Designing a nanobody against ribonuclease VapC

The target is ribonuclease VapC from Aquificaceae: MKLLDTGVLLEFFSGSEEEVDRIDALFRDMEKQKEKLLVTEEVITEVVYFLEEVYGWEREVVGDVVSTILMDSLFSVENREVIQNAVKTYLRTRLSFMDCLKGAKAKKRKVKEVISYNRRFEKAGFRLVRP

The starting nanobody, numbered sequentially along the chain as the target is: QVQLQESGGGLEQAGDSLRLSCAASGLSISRHAMGWFRQAPGKEREFVAYIGGQGGTTYYTNSVKGRFTISRDNAKNTVYLQMNSLKPEDTAVYYCARISRGTRYIDESDVHYWGQGTQVTVSS

Every structure and outcome here is a computed prediction, not an experimental measurement.

1. What does G56→E/R104→Y do to the starting design? In the nanobody's CDR2, the backbone of G56 hydrogen-bonds to target D64, while R104 in CDR3 forms a salt bridge with target E58. The variant ranks lower. Y104 still rests against E58 but cannot pair with its charge, and E56 bonds to target S67 instead of D64. Removing a positive charge and adding a negative one may be costly on this acidic surface.

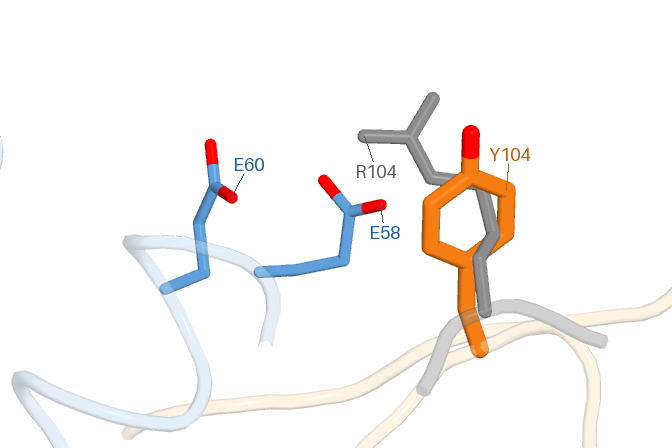
R104→Y beside target E58 and E60, with the old side chain in gray, the new one in orange and target residues in blue. In every panel, a dashed line is a polar contact in that particular model; the description keeps to bonds found in a majority of the models.

2. How does Y50→L/R98→N fare? Y50 in CDR2 lies against target V61, and R98 in CDR3 makes a salt bridge with target D21. The pair is predicted to destabilize the complex severely, and no reliable binding pose emerges. Asparagine is too short and uncharged to replace that salt bridge, though either mutation could be responsible.

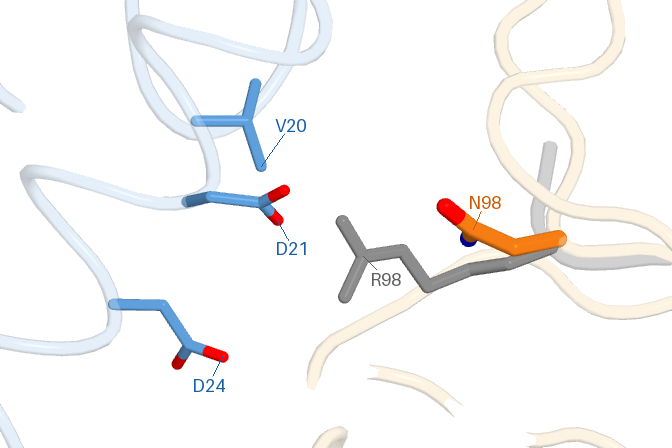
R98→N, overlaid on the working design's pose, with target V20, D21 and D24.

3. What about Y50→F/G55→K, both in CDR2? Y50 meets target V61, and G55 only grazes target D64. This design ranks far lower, with no trustworthy placement on the target. The missing tyrosine hydroxyl may matter, or lysine may crowd the loop, but there are no dependable contacts to settle it.

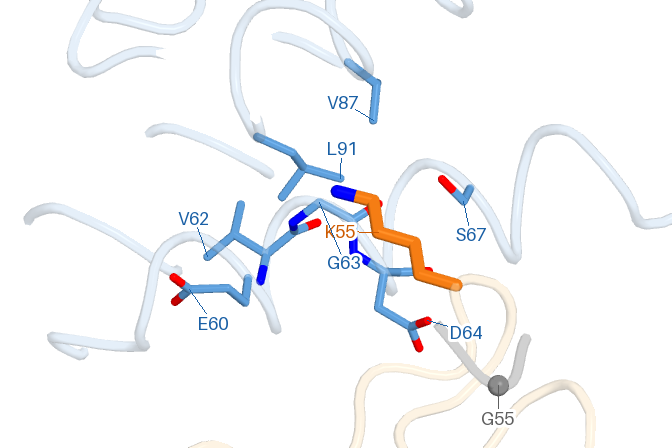
G55→K, overlaid on the working design's pose, with nearby target residues including E60, D64 and S67.

4. What happens with two alanines, S30→A/G52→A? S30 in CDR1 brushes target T68, and G52 in CDR2 brushes target D64. The modelled interaction gets weaker. A30 makes no lasting contact, while A52 presses against D64. Nanobody T57 gains a hydrogen bond to that aspartate, but the backbones of G53 and G56 lose theirs, and Y50 leaves target V61. Even a methyl group may be enough to push this loop out of position.

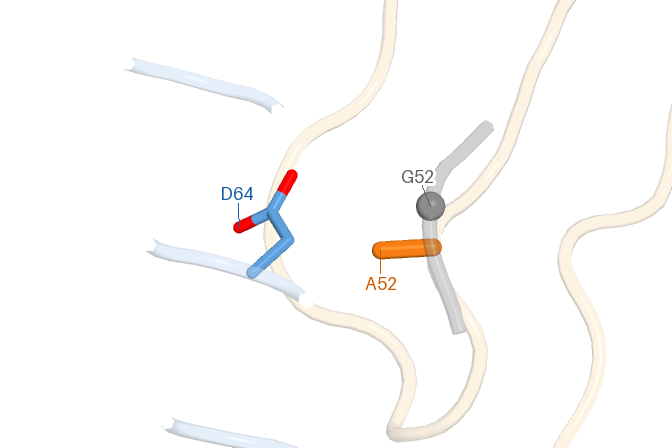
G52→A next to target D64.

5. How does CDR2 respond to G52→R/G53→L? G52 hardly touches target D64, whereas G53 hydrogen-bonds to it through its backbone. The change is expected to reduce affinity. R52 forms salt bridges with target E60 and D64, and L53 reaches target F13, D64 and V65. However, the G53 bond disappears, as do the hydrogen bonds from nanobody G56 and T57 and the Y50 contact. The new side chains look well matched, but their bulk probably costs the loop its close fit.

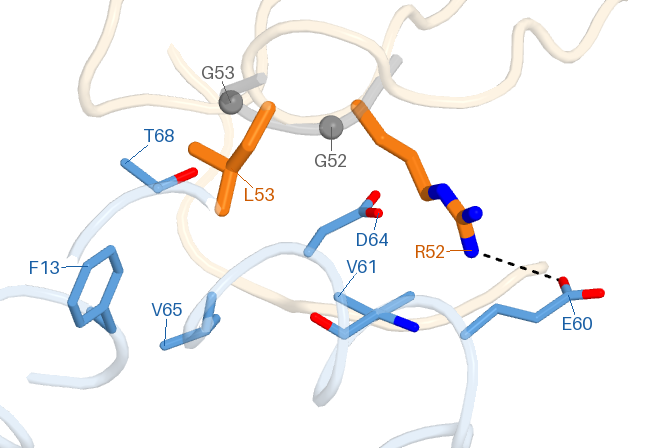
G52→R/G53→L among target F13, E60, V61, D64, V65 and T68.

6. Where does S30→G/Y50→I lead? S30 sits at the edge of target T68, and Y50 leans on target V61. The result ranks lower. G30 stays marginal, and I50 has no consistent partner. New bonds form to target D24 and R28, while nanobody H112 loses its bond to the backbone of target G15. Isoleucine may simply lack the reach of the aromatic ring.

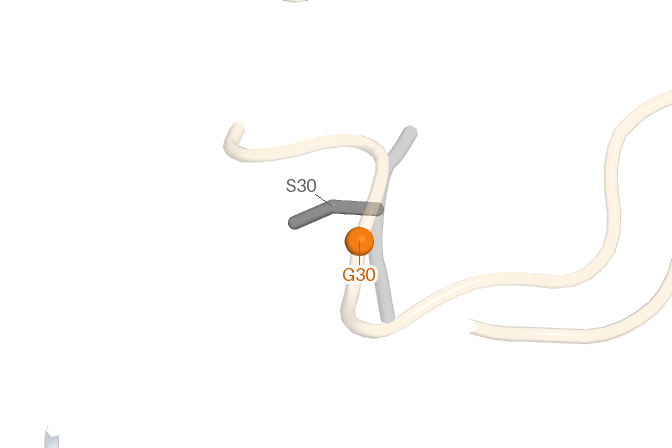
S30→G, with no target residue near enough to be drawn.

7. What is the effect of R31→T/Y59→F? R31 in CDR1 lies against target F12 and F27 and forms salt bridges with target E31 and D72, while Y59 in CDR2 touches target V61. Predicted affinity is sharply reduced, and the nanobody finds no convincing pose. Arginine offers a long stem for the aromatic rings and a charged tip for the acids. Threonine supplies neither, making it the likelier cause, although Y59→F is not tested alone.

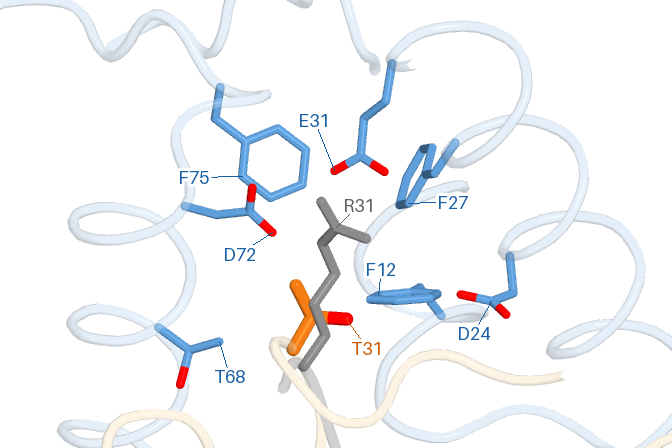
R31→T with surrounding target residues, including F12, F27, E31 and D72.

8. What comes of I29→F/T57→Y? I29 in CDR1 has no regular contact with the target. T57 in CDR2 rests on target E60, V61 and D64 and hydrogen-bonds to the E60 backbone. The modelled interaction gets stronger, and this becomes the working design. Y57 lies across E60 and V61, giving up the hydrogen bond, and nanobody Y59 leaves V61. F29 makes no lasting contact itself, but nearby S28 and H32 now bond to target D24. The tyrosine may cover its patch better, and the phenylalanine may reshape CDR1 from within, but their contributions cannot be separated.

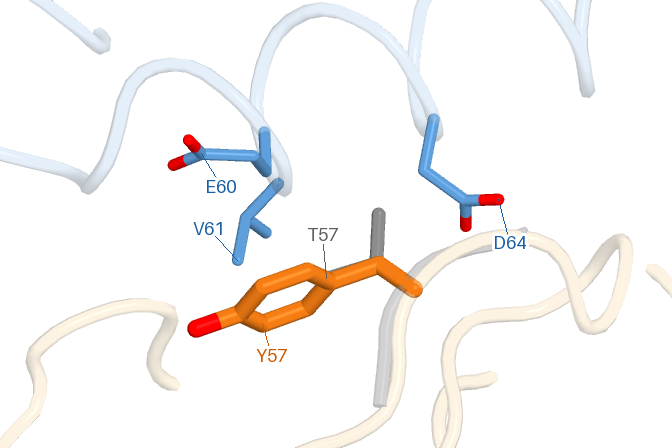
T57→Y beside target E60, V61 and D64.

9. How does S100→A/R104→G play out in CDR3? S100 skims target F13, S14, G15 and W57. R104 touches target E58, though without a salt bridge in the current working design. The pair is predicted to stabilize the complex, so both mutations are carried forward. Neither new residue keeps a steady contact, and nanobody G102 loses a backbone bond to E58. However, nanobody R101 now settles against target F13 and W57, and H32 against target D24. The smaller side chains may let CDR3 reposition toward those aromatic rings.

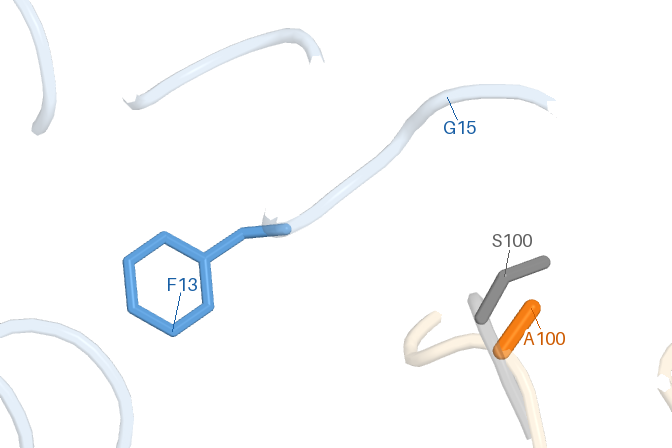
S100→A near target F13 and G15.

10. What does G26→L/R31→Q do in CDR1? G26 is only just in reach of target D24 and R28. R31 contacts target F12, F27 and L74 and pairs with target E31 and D72. The variant ranks much lower and cannot be placed with confidence. Glutamine keeps some of arginine's length but none of its charge, which could explain this, though the leucine may also contribute.

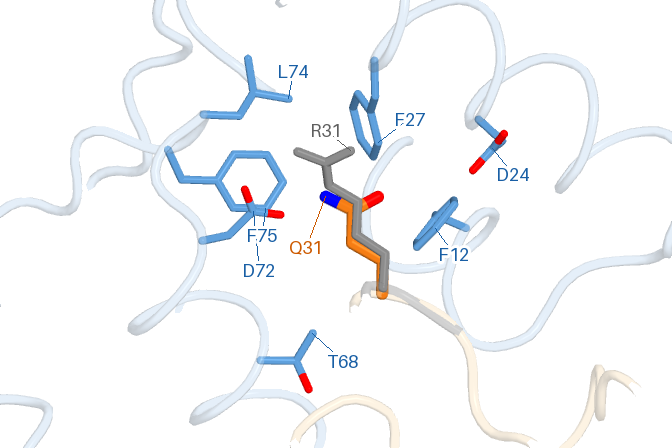
R31→Q, overlaid on the working design's pose, with target residues including F12, F27, D72 and L74.

11. What follows from G52→A/G102→V? G52 in CDR2 grazes target D64, and G102 in CDR3 grazes target W57 and V61. The modelled interaction gets far weaker. A52 meets D64, V102 meets V61, and nanobody Q54 adds contacts. Meanwhile, three nanobody residues each lose a contact: H32 with target D24, Y57 with D64, and R101 with target F13. The added bulk seems to wedge the neighbouring residues away, much as in round 4.

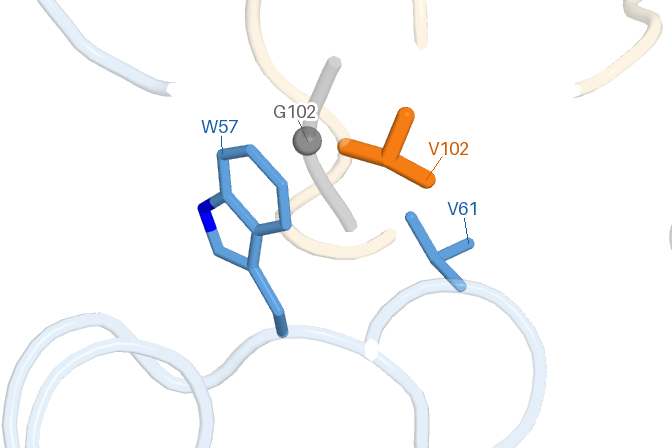
G102→V beside target W57 and V61.

12. How does the complex take S28→H/Y57→N? S28 in CDR1 hydrogen-bonds to target D24 through both backbone and side chain, and nanobody Y57 spans target E60, V61 and D64. A large reduction in affinity is expected. H28 makes only glancing contacts, and N57 keeps only E60. Nanobody H32 also lets go of D24, and R31 of target L74. Despite new contacts from nanobody Q54, the design probably suffers from loosening two loops at once.

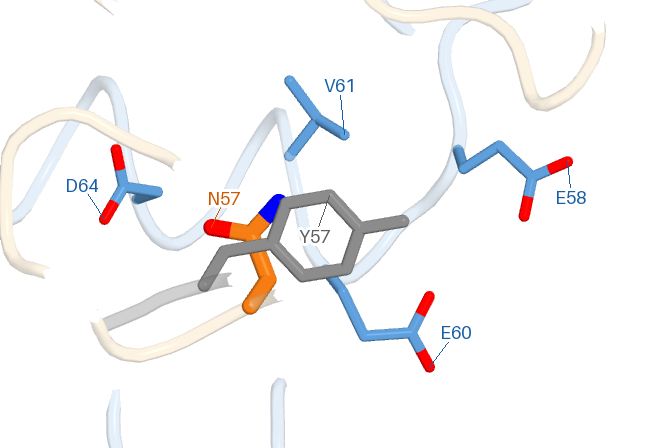
Y57→N with target E58, E60, V61 and D64.

13. What about L27→I/R31→E in CDR1? L27 has little contact beyond brushing target D24 and R28, while R31 bridges target E31 and D72 beside F12, F27 and L74. This is predicted to destabilize the complex greatly, leaving no credible pose. Glutamate would bring a negative charge up to two acids, so repulsion is a plausible cause.

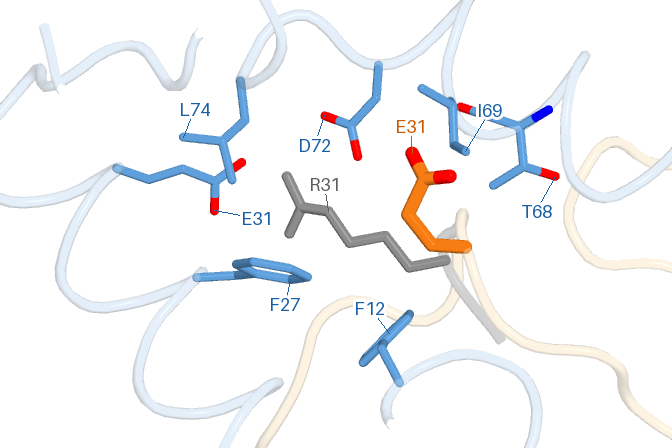
R31→E, overlaid on the working design's pose, with target residues including F12, F27, E31 and D72.

14. And if the combination is L27→I/Y57→R? L27 lightly touches target D24 and R28, and nanobody Y57 covers target E60, V61 and D64. The design ranks lower. I27 behaves like the leucine and the pose survives, which points to R31→E as the main problem in round 13. R57 gains a salt bridge with target E58 and keeps E60, but leaves V61 and D64. Covering this patch with a ring appears to be worth more than an extra charge pair.

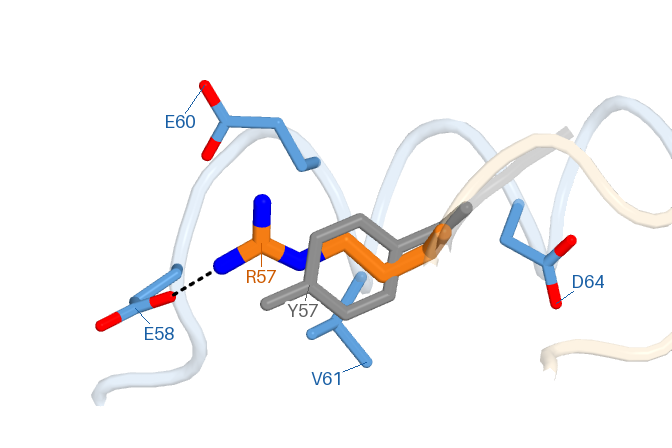
Y57→R with target E58, E60, V61 and D64.

15. What does R31→V/G53→K bring? R31 in CDR1 occupies its aromatic and acidic site between target F12, F27, E31 and D72, and the G53 backbone in CDR2 bonds to target D64. The modelled interaction becomes much weaker, with no dependable pose. Valine cannot make the salt bridges, and lysine may crowd CDR2 as leucine seemed to in round 5. Either could be enough.

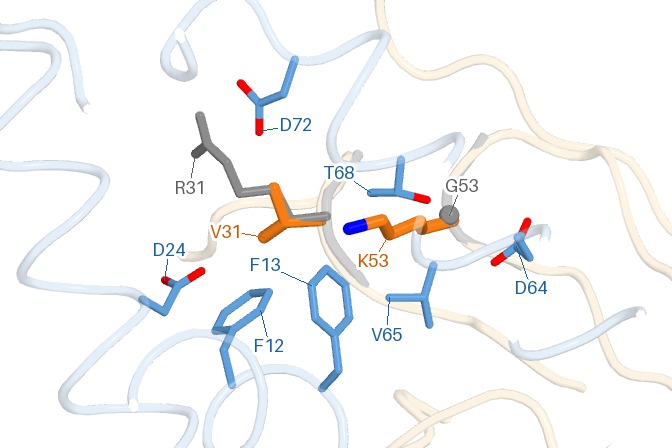
R31→V/G53→K, overlaid on the working design's pose, with target residues including F12, D64, T68 and D72.

16. How does G55→D/G56→T fare? In the working design, both CDR2 glycines only skirt target D64. The ranking is essentially unchanged, and the mutations are not kept. Neither new residue holds a contact, and nanobody Q54 slips off target T68. These positions now seem peripheral enough to accept modest side chains.

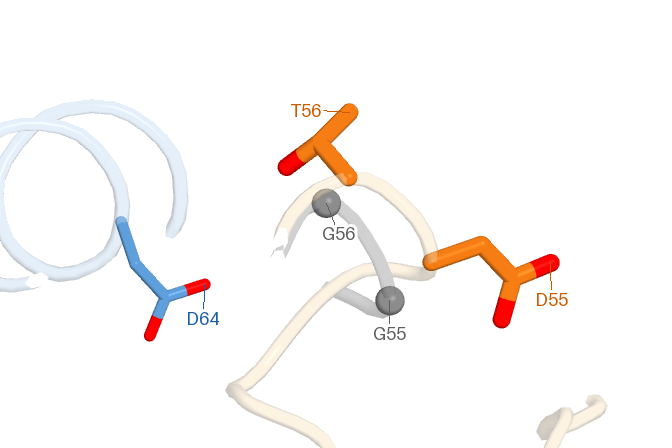
G55→D/G56→T near target D64.

The best design is the one from round 9, which carries I29→F/T57→Y/S100→A/R104→G and ranks far higher than the start, with a confidently predicted interface: QVQLQESGGGLEQAGDSLRLSCAASGLSFSRHAMGWFRQAPGKEREFVAYIGGQGGYTYYTNSVKGRFTISRDNAKNTVYLQMNSLKPEDTAVYYCARIARGTGYIDESDVHYWGQGTQVTVSS

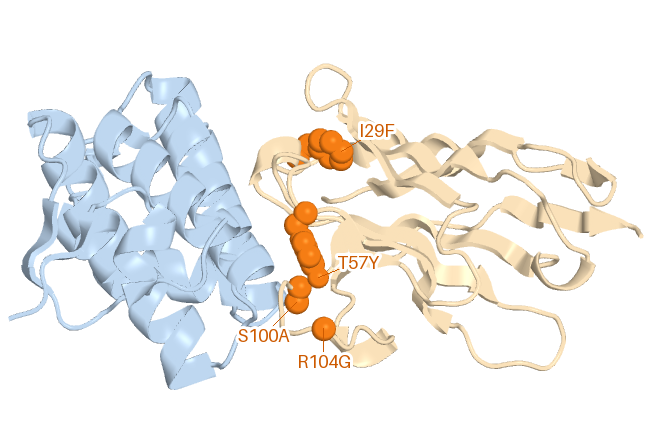
The whole final complex, with the target in pale blue, the nanobody in pale orange and side chains that differ from the start as orange spheres.

The predictions favor a binder that meets this target's acids and exposed hydrophobic residues together. In CDR1, that means arginine at 31, lying along target F12, F27 and L74 and pairing with target E31 and D72. Every variant replacing it loses its pose, although each also carries a second mutation. Nanobody S28 and H32 add hydrogen bonds to target D24.

In CDR2, the favored residues are an aromatic tyrosine at 57 over target E60, V61 and D64, and glycines at 52 and 53, which keep the backbone close to D64. Q54 rests on target T68 and M71. In CDR3, small residues at 100, 102 and 104 accompany an R101 that lies against target F13 and W57 and pairs with D64. Nanobody R98, H112 and Y113 hold the target patch formed by E17, V20 and D21.

The predictions argue against removing or reversing the charge at nanobody position 31, adding bulk at 52, 53 or 102, and, less clearly, replacing Y50. A new salt bridge or hydrophobic contact is a poor trade here when it displaces the contacts around it.